# Substitutions in a minibinder against the acetolactate synthase small subunit

The binder covers a surface of the acetolactate synthase small subunit formed by a polar helix, a neighbouring strand with hydrophobic side chains, and the adjoining loops. All structures and binding changes here are computed by a model that assesses predicted interfaces, not measured.

Target sequence: MKKYIISILVQNNFGVLARVSNLFARRCYNIHSLTVSPTNDPTVSKITVVVMGDDQIAERVLKQVSKLEETIEVMQMEEDEALCKELVLVKILTPSSETCSQVSKIVEDFHAKMLRVATDYMTVELTDVPSKVESFVEELNQFQIKDMCCTGVTALESK

Starting binder: SKEEEEALKLAQKILKKLFPRYLDPELFESEEAFEQFLKGNFQWFKSLLEKYVKEGKSLKEAQLEALEKVFRAGGVKNLEKAKEEAKEIVENN

A binder loop lies along the target's Met114 to Val117, while binder helices 2 and 3 face the target helix from Ser97 to Glu108. The binder has 93 residues, so every higher number belongs to the target. Each trial modifies the current lead, initially the starting binder, and is compared with it.

## E26D+A33I+N41R+K69R

What do these substitutions across the loop and both helices do? They are predicted to weaken binding greatly. Glu26 had a backbone hydrogen bond to the target's Arg116, Ala33 touched Val117 to Thr119, Asn41 bonded to Ser104, and Lys69 paired with Glu108. No reliable pose emerges, leaving the cause unresolved.

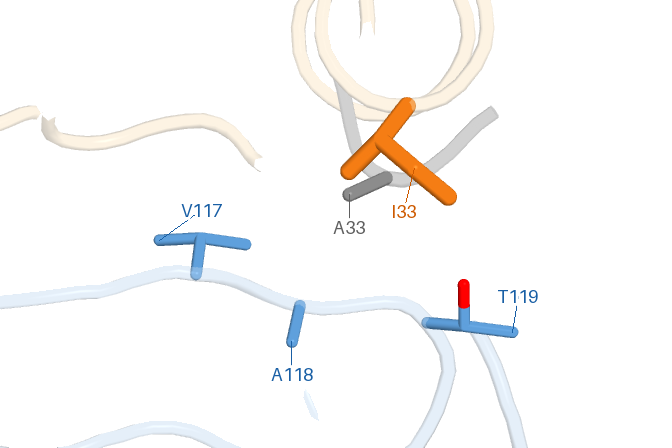
A33I beside Val117, Ala118 and Thr119, with the old side chain gray, the new one orange and target residues blue. Here and below, any dashes link polar atoms that lie close in one sampled model; the description keeps to bonds found in a majority of the models.

## E26S+F28M+E29N+K69R

How do three loop substitutions fare alongside arginine in helix 3? Predicted binding stays about the same. Ser26, Met28 and Asn29 preserve their predecessors' contacts with the target strand. Asn29 removes a negative charge near Asp120 and Arg69 adds a salt bridge to Asp109, while Gln36 stops packing against Thr119. The starting binder remains the current lead.

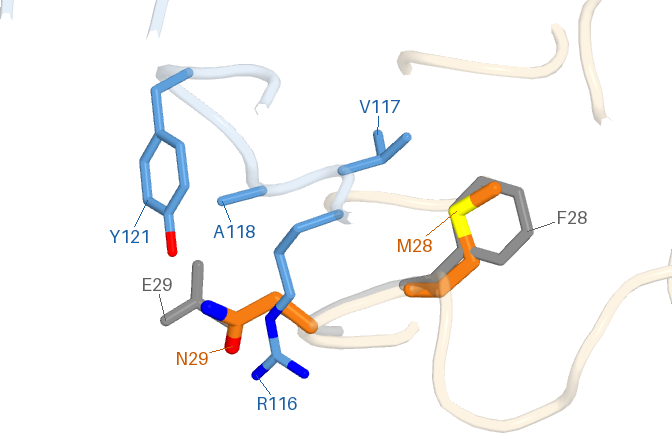
E29N and F28M near Arg116, Val117, Ala118 and Tyr121.

## F28R

What does a positive charge do at loop position 28? It is predicted to impair binding. Phe28 rested on the target's Val117, whereas arginine finds no lasting contact and the pose changes. A charged group probably suits this hydrophobic spot poorly.

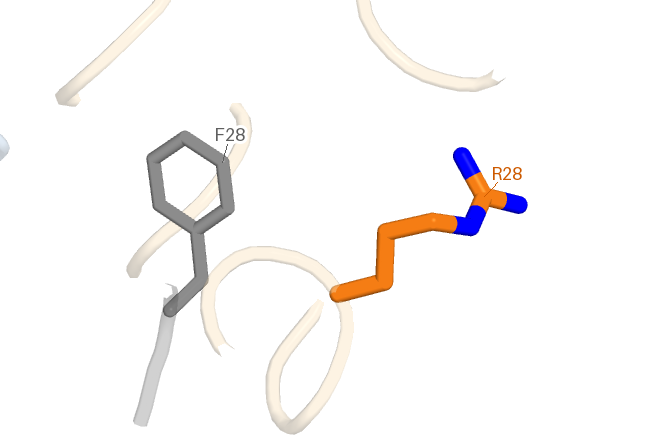
F28R, with the old binder laid onto the new pose and no target residue close enough to draw.

## E26D

Does the length of this acidic loop residue matter? The model predicts essentially unchanged binding. The backbone hydrogen bond to the target's Arg116 fades to a faint touch, and the binder's Arg72 gains packing against Glu108. E26D is not kept, but alone it does not explain the first trial.

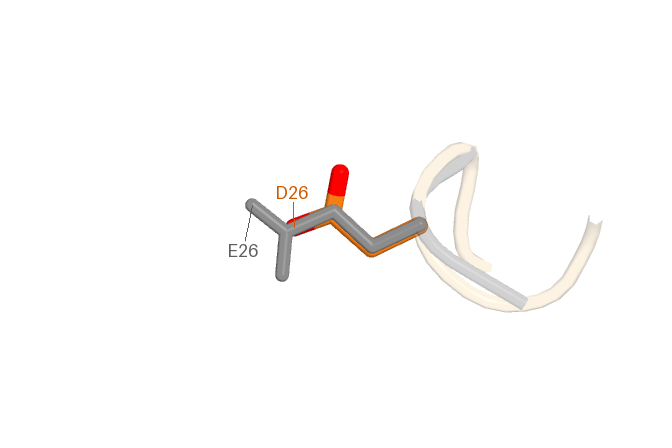
E26D, with no target residue close enough to draw.

## E29T

What follows when loop residue Glu29 becomes threonine? Predicted binding hardly moves, so the current lead stands. Thr29 retains the packing against the target's Arg116 and Ala118 and the backbone bond to Val117, which needs no particular side chain. The like-charge pairing with Asp120 disappears, as does Gln36's bond to Thr94.

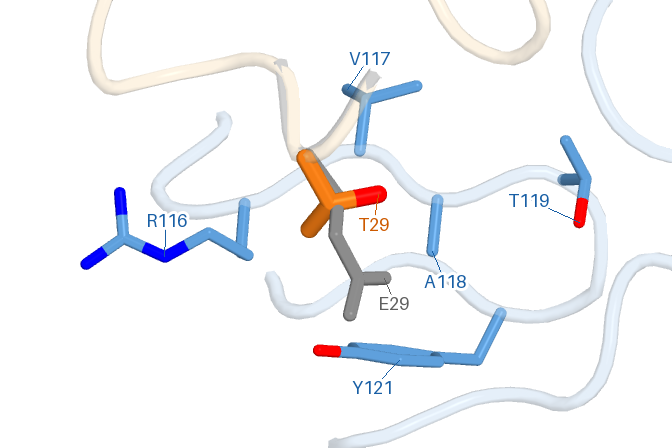
E29T beside Arg116, Val117, Ala118 and Thr119.

## G74A

What does adding a methyl group in helix 3 do? It is predicted to improve binding, and G74A enters the current lead. Glycine had no stable target contact, while alanine just grazes Met114. Arg72 gains packing against Glu108 and Ala73 loses it against Ser104. These small shifts explain little, so alanine may help by steadying the helix.

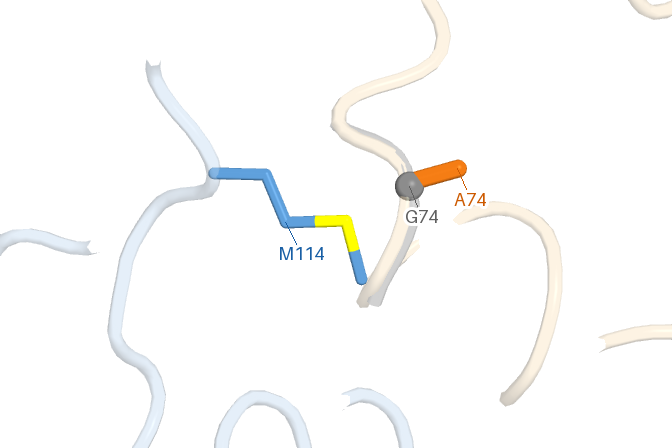
G74A near Met114.

## F28I+A33L+Q43E+K69M

How does the new current lead respond to these loop and helix substitutions? A steep loss of binding is predicted. Phe28 had touched the target's Val117, Ala33 lay against Ala118 and Thr119, Gln43 bonded to Ser97, and Lys69 paired with Glu108. Methionine cannot form that salt bridge, but without a trustworthy pose no single cause can be assigned.

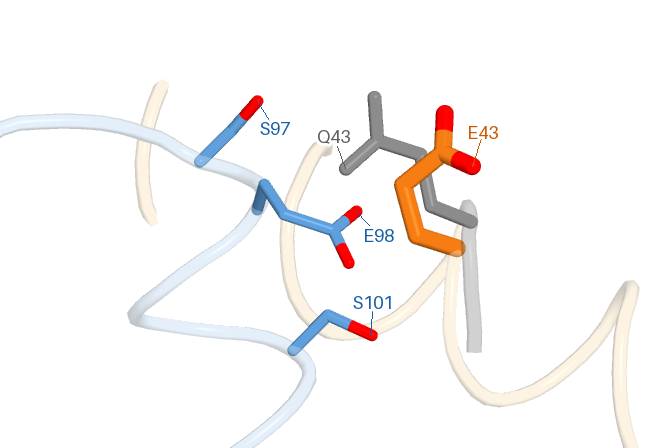
Q43E near Ser97, Glu98 and Ser101, with the variant laid onto the earlier design's pose.

## G40W

What happens with tryptophan at position 40 in helix 2? It is predicted to weaken binding severely. Gly40's backbone bond to the target's Ser101 gives way to packing against Ser97, Cys100 and Met122. Glu29 gains a bond to Tyr121, but Ala33 loses Thr119 and Gln36 loses Thr94 and Ser96. The ring probably disturbs the seating of helix 2.

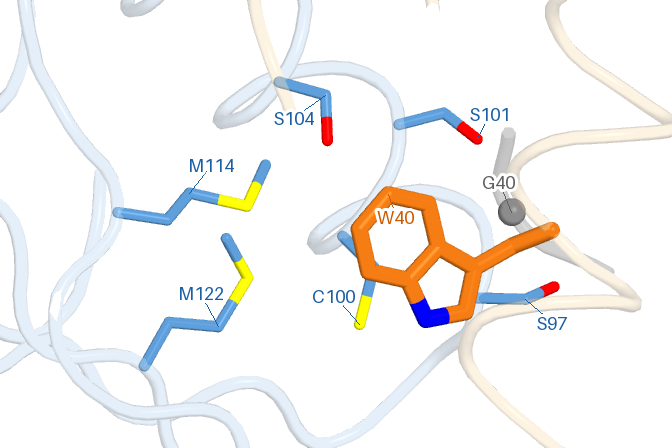
G40W among Ser97, Cys100, Ser101 and Met122.

## Q43T

How does a shorter polar residue fare at position 43 in helix 2? Binding is predicted to hold roughly level, and Q43T is not adopted. Gln43's hydrogen bond to the target's Ser97 is replaced by slight contact with Ser101, suggesting that the bond is dispensable.

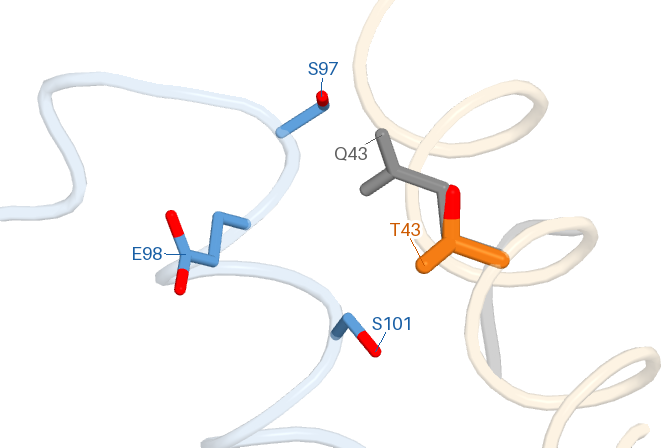
Q43T near Ser97, Glu98 and Ser101.

## E32R+F37W+Q43R+W44M

What comes of these four substitutions along helix 2? Together they are predicted to impair binding badly. Arg32 sits closer against the target's Thr119, Trp37 adds a bond to Ser104, and Arg43 adds a salt bridge to Glu98. However, Met44 keeps only Lys105 of Trp44's partners, losing Ser104 and Glu108, and Arg72 loses its Glu108 salt bridge. Those losses may outweigh the gains.

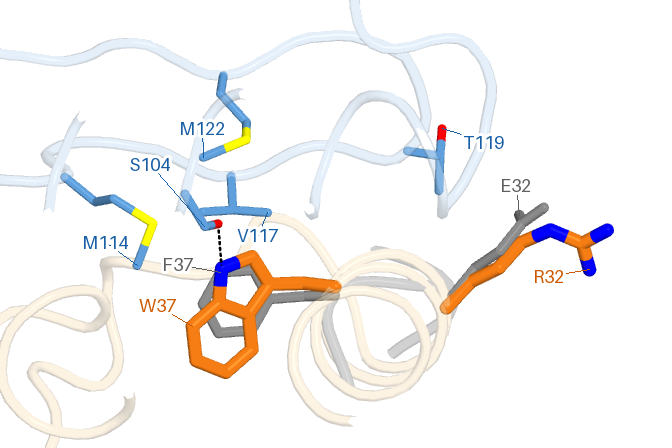
F37W and E32R near Ser104, Met114, Val117 and Thr119.

## A74T

How does threonine compare with alanine here in helix 3? It is predicted to weaken binding. Both only brush the target's Met114, though Arg72 now loses its packing against Glu108. Like glycine, threonine favors helices less than alanine does, which could explain the results for all three.

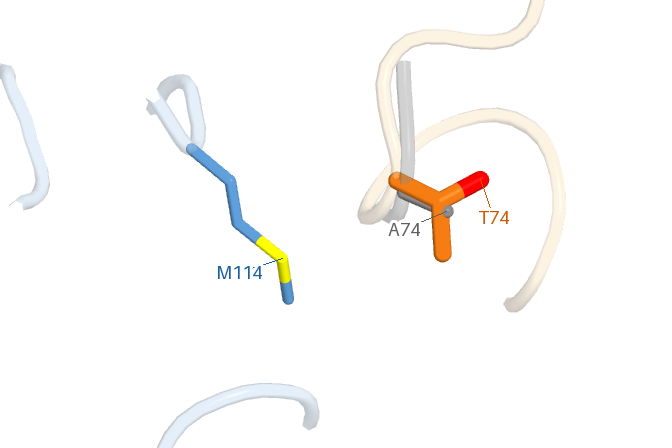
A74T near Met114.

## A73V

What does valine do one position earlier in helix 3? Predicted binding falls sharply. Ala73 touched the target's Glu108, and valine also reaches Ser104 and Val107. The added contacts do not explain the loss, though a branched side chain may crowd the two helices.

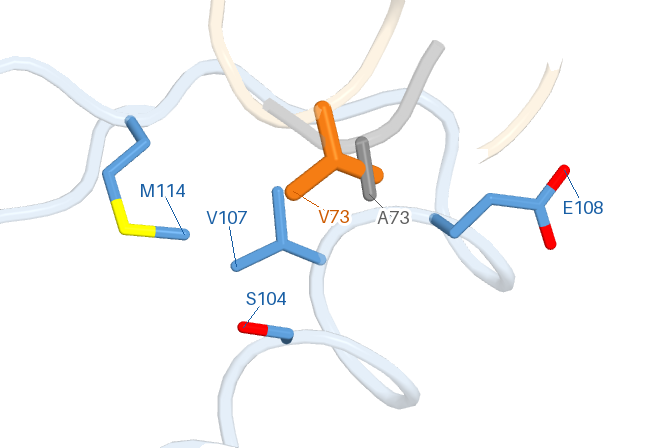
A73V beside Ser104, Val107 and Glu108.

## E32L+F37N+R72A+A73P

What is the effect of these substitutions in helices 2 and 3? They are predicted to impair binding heavily. Glu32 had grazed the target's Thr119, Phe37 covered Met114 and Val117, and Arg72 and Ala73 met Glu108. No dependable pose results. A lost aromatic ring, a lost charge and a helix-breaking proline are all plausible causes.

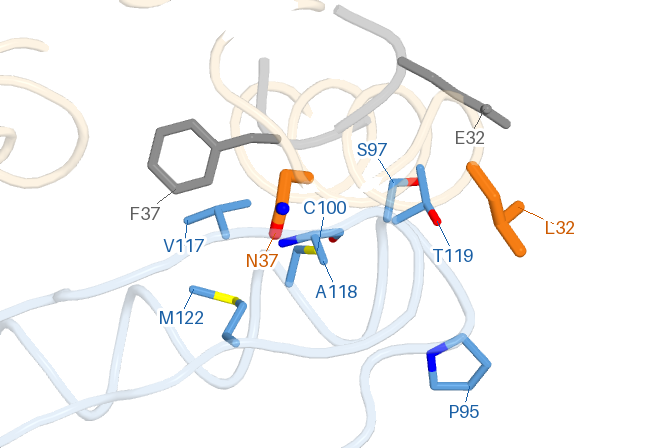
F37N and E32L near Cys100, Val117, Thr119 and Met122, with the variant laid onto the earlier design's pose.

## L27I+F37Y+W44R+K69R

How does this set, spanning the loop and both helices, fare? The model predicts much weaker binding. Ile27 keeps the backbone bond to the target's Val117 but loses Leu27's contacts with Met114 and Arg116. Tyr37 also leaves Met114, reaching Cys100 and Met122. Arg44 and Arg69 both pair with Glu108 but no longer pack against it, and Arg44 loses Ser104. Uncovering Met114 may contribute, although no substitution is isolated.

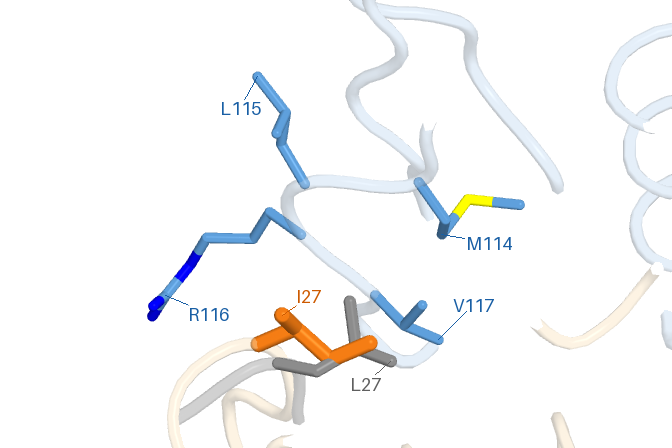
L27I along Met114, Leu115, Arg116 and Val117.

## F28W

What does a larger ring do at loop position 28? It leaves predicted binding much as it was, and is not carried forward. Tryptophan makes less contact with the target's Val117 than phenylalanine did, while Glu29 gains a salt bridge to Arg116 and Trp44 a backbone bond to Ser101. This position seems to tolerate varied nonpolar shapes.

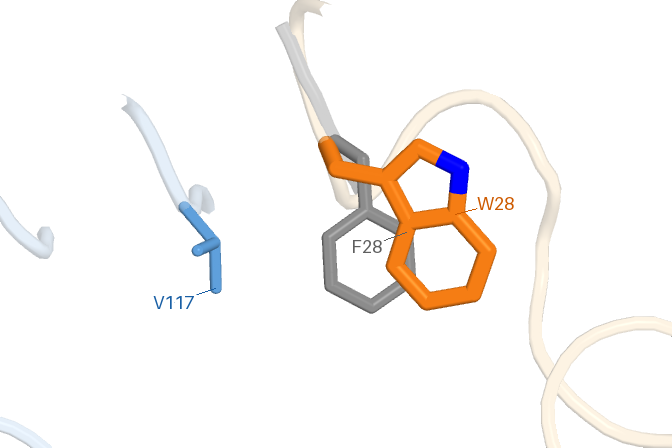
F28W near Val117.

## N41Q+Q43I+W44Y+R72K

What happens when three helix 2 residues change along with one in helix 3? The set is predicted to strengthen binding and joins G74A in the current lead. Gln41 bonds to the target's Ser104, which Asn41 only grazed in the previous lead. Ile43 trades the Ser97 bond for packing against Ser97, Glu98 and Ser101. Tyr44 gives up Glu108, keeps Ser104 and Lys105, and gains packing and a backbone bond at Ser101, while Gly40 loses its bond there. Lys72 drops the Glu108 salt bridge. A closer fit along the target helix may explain the gain, but the credit belongs to the group.

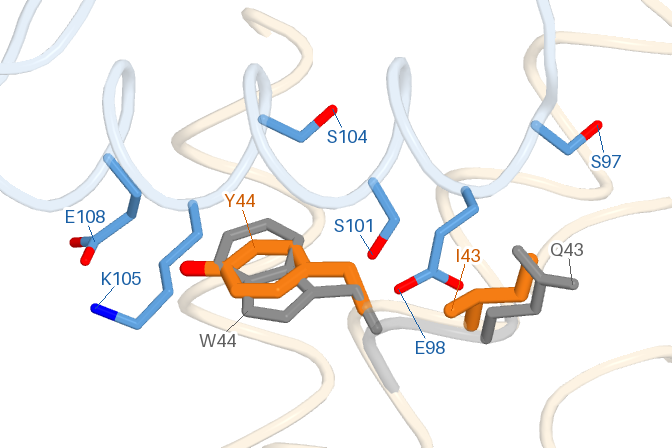
W44Y and Q43I along Ser97, Glu98, Ser101, Ser104 and Lys105.

## A73F

What does an aromatic ring do at position 73 in helix 3? It is predicted to impair binding drastically. Phenylalanine keeps alanine's contact with the target's Glu108 but loses Ser104. Gly40 regains its Ser101 bond, while Tyr44 loses its own and its packing against Ser104. As with valine, the extra bulk probably does not fit.

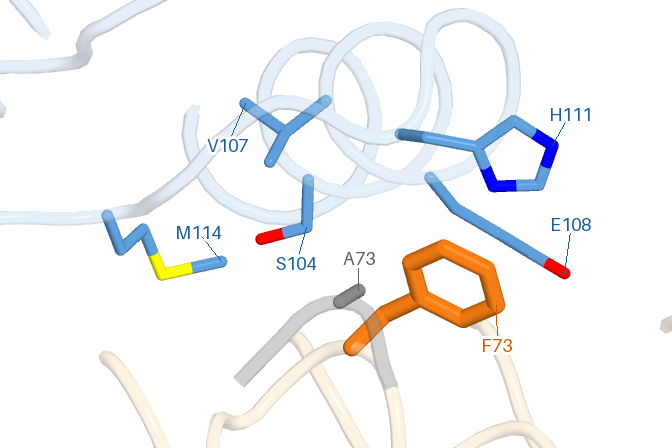
A73F near Ser104, Val107, Glu108 and His111.

## What this target wants from a binder

The best design carries N41Q+Q43I+W44Y+R72K+G74A. It has a confidently modelled interface and is predicted to bind more strongly than the starting binder.

Final binder: SKEEEEALKLAQKILKKLFPRYLDPELFESEEAFEQFLKGQFIYFKSLLEKYVKEGKSLKEAQLEALEKVFKAAGVKNLEKAKEEAKEIVENN

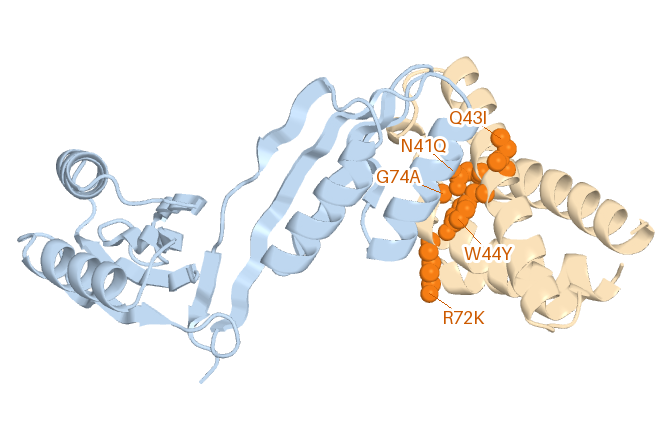
The final complex, with the target pale blue, the binder pale orange and side chains that differ from the start as orange spheres.

Along the target strand, the predictions favor backbone hydrogen bonds from binder positions 27 and 29 to Val117, with nonpolar cover from Leu27, Phe28 and Phe37. Ala33 and Gln36 meet the adjoining Thr119. Positions 26 and 29 tolerate several polar side chains.

Along the target helix, they favor Gln41 bonding to Ser104, with Ile43 and the aromatic Tyr44 packed around Ser101, a combination tested only together with Lys72. Lys69 supplies the remaining salt bridge to Glu108. Small residues are preferred where the helices approach closely: glycine at 40 and alanine at 73 and 74.

The predictions argue against bulk at 40 or 73, threonine at 74 and arginine at 28. Extra salt bridges or contacts alone are no sign of better predicted binding, especially when existing packing is lost.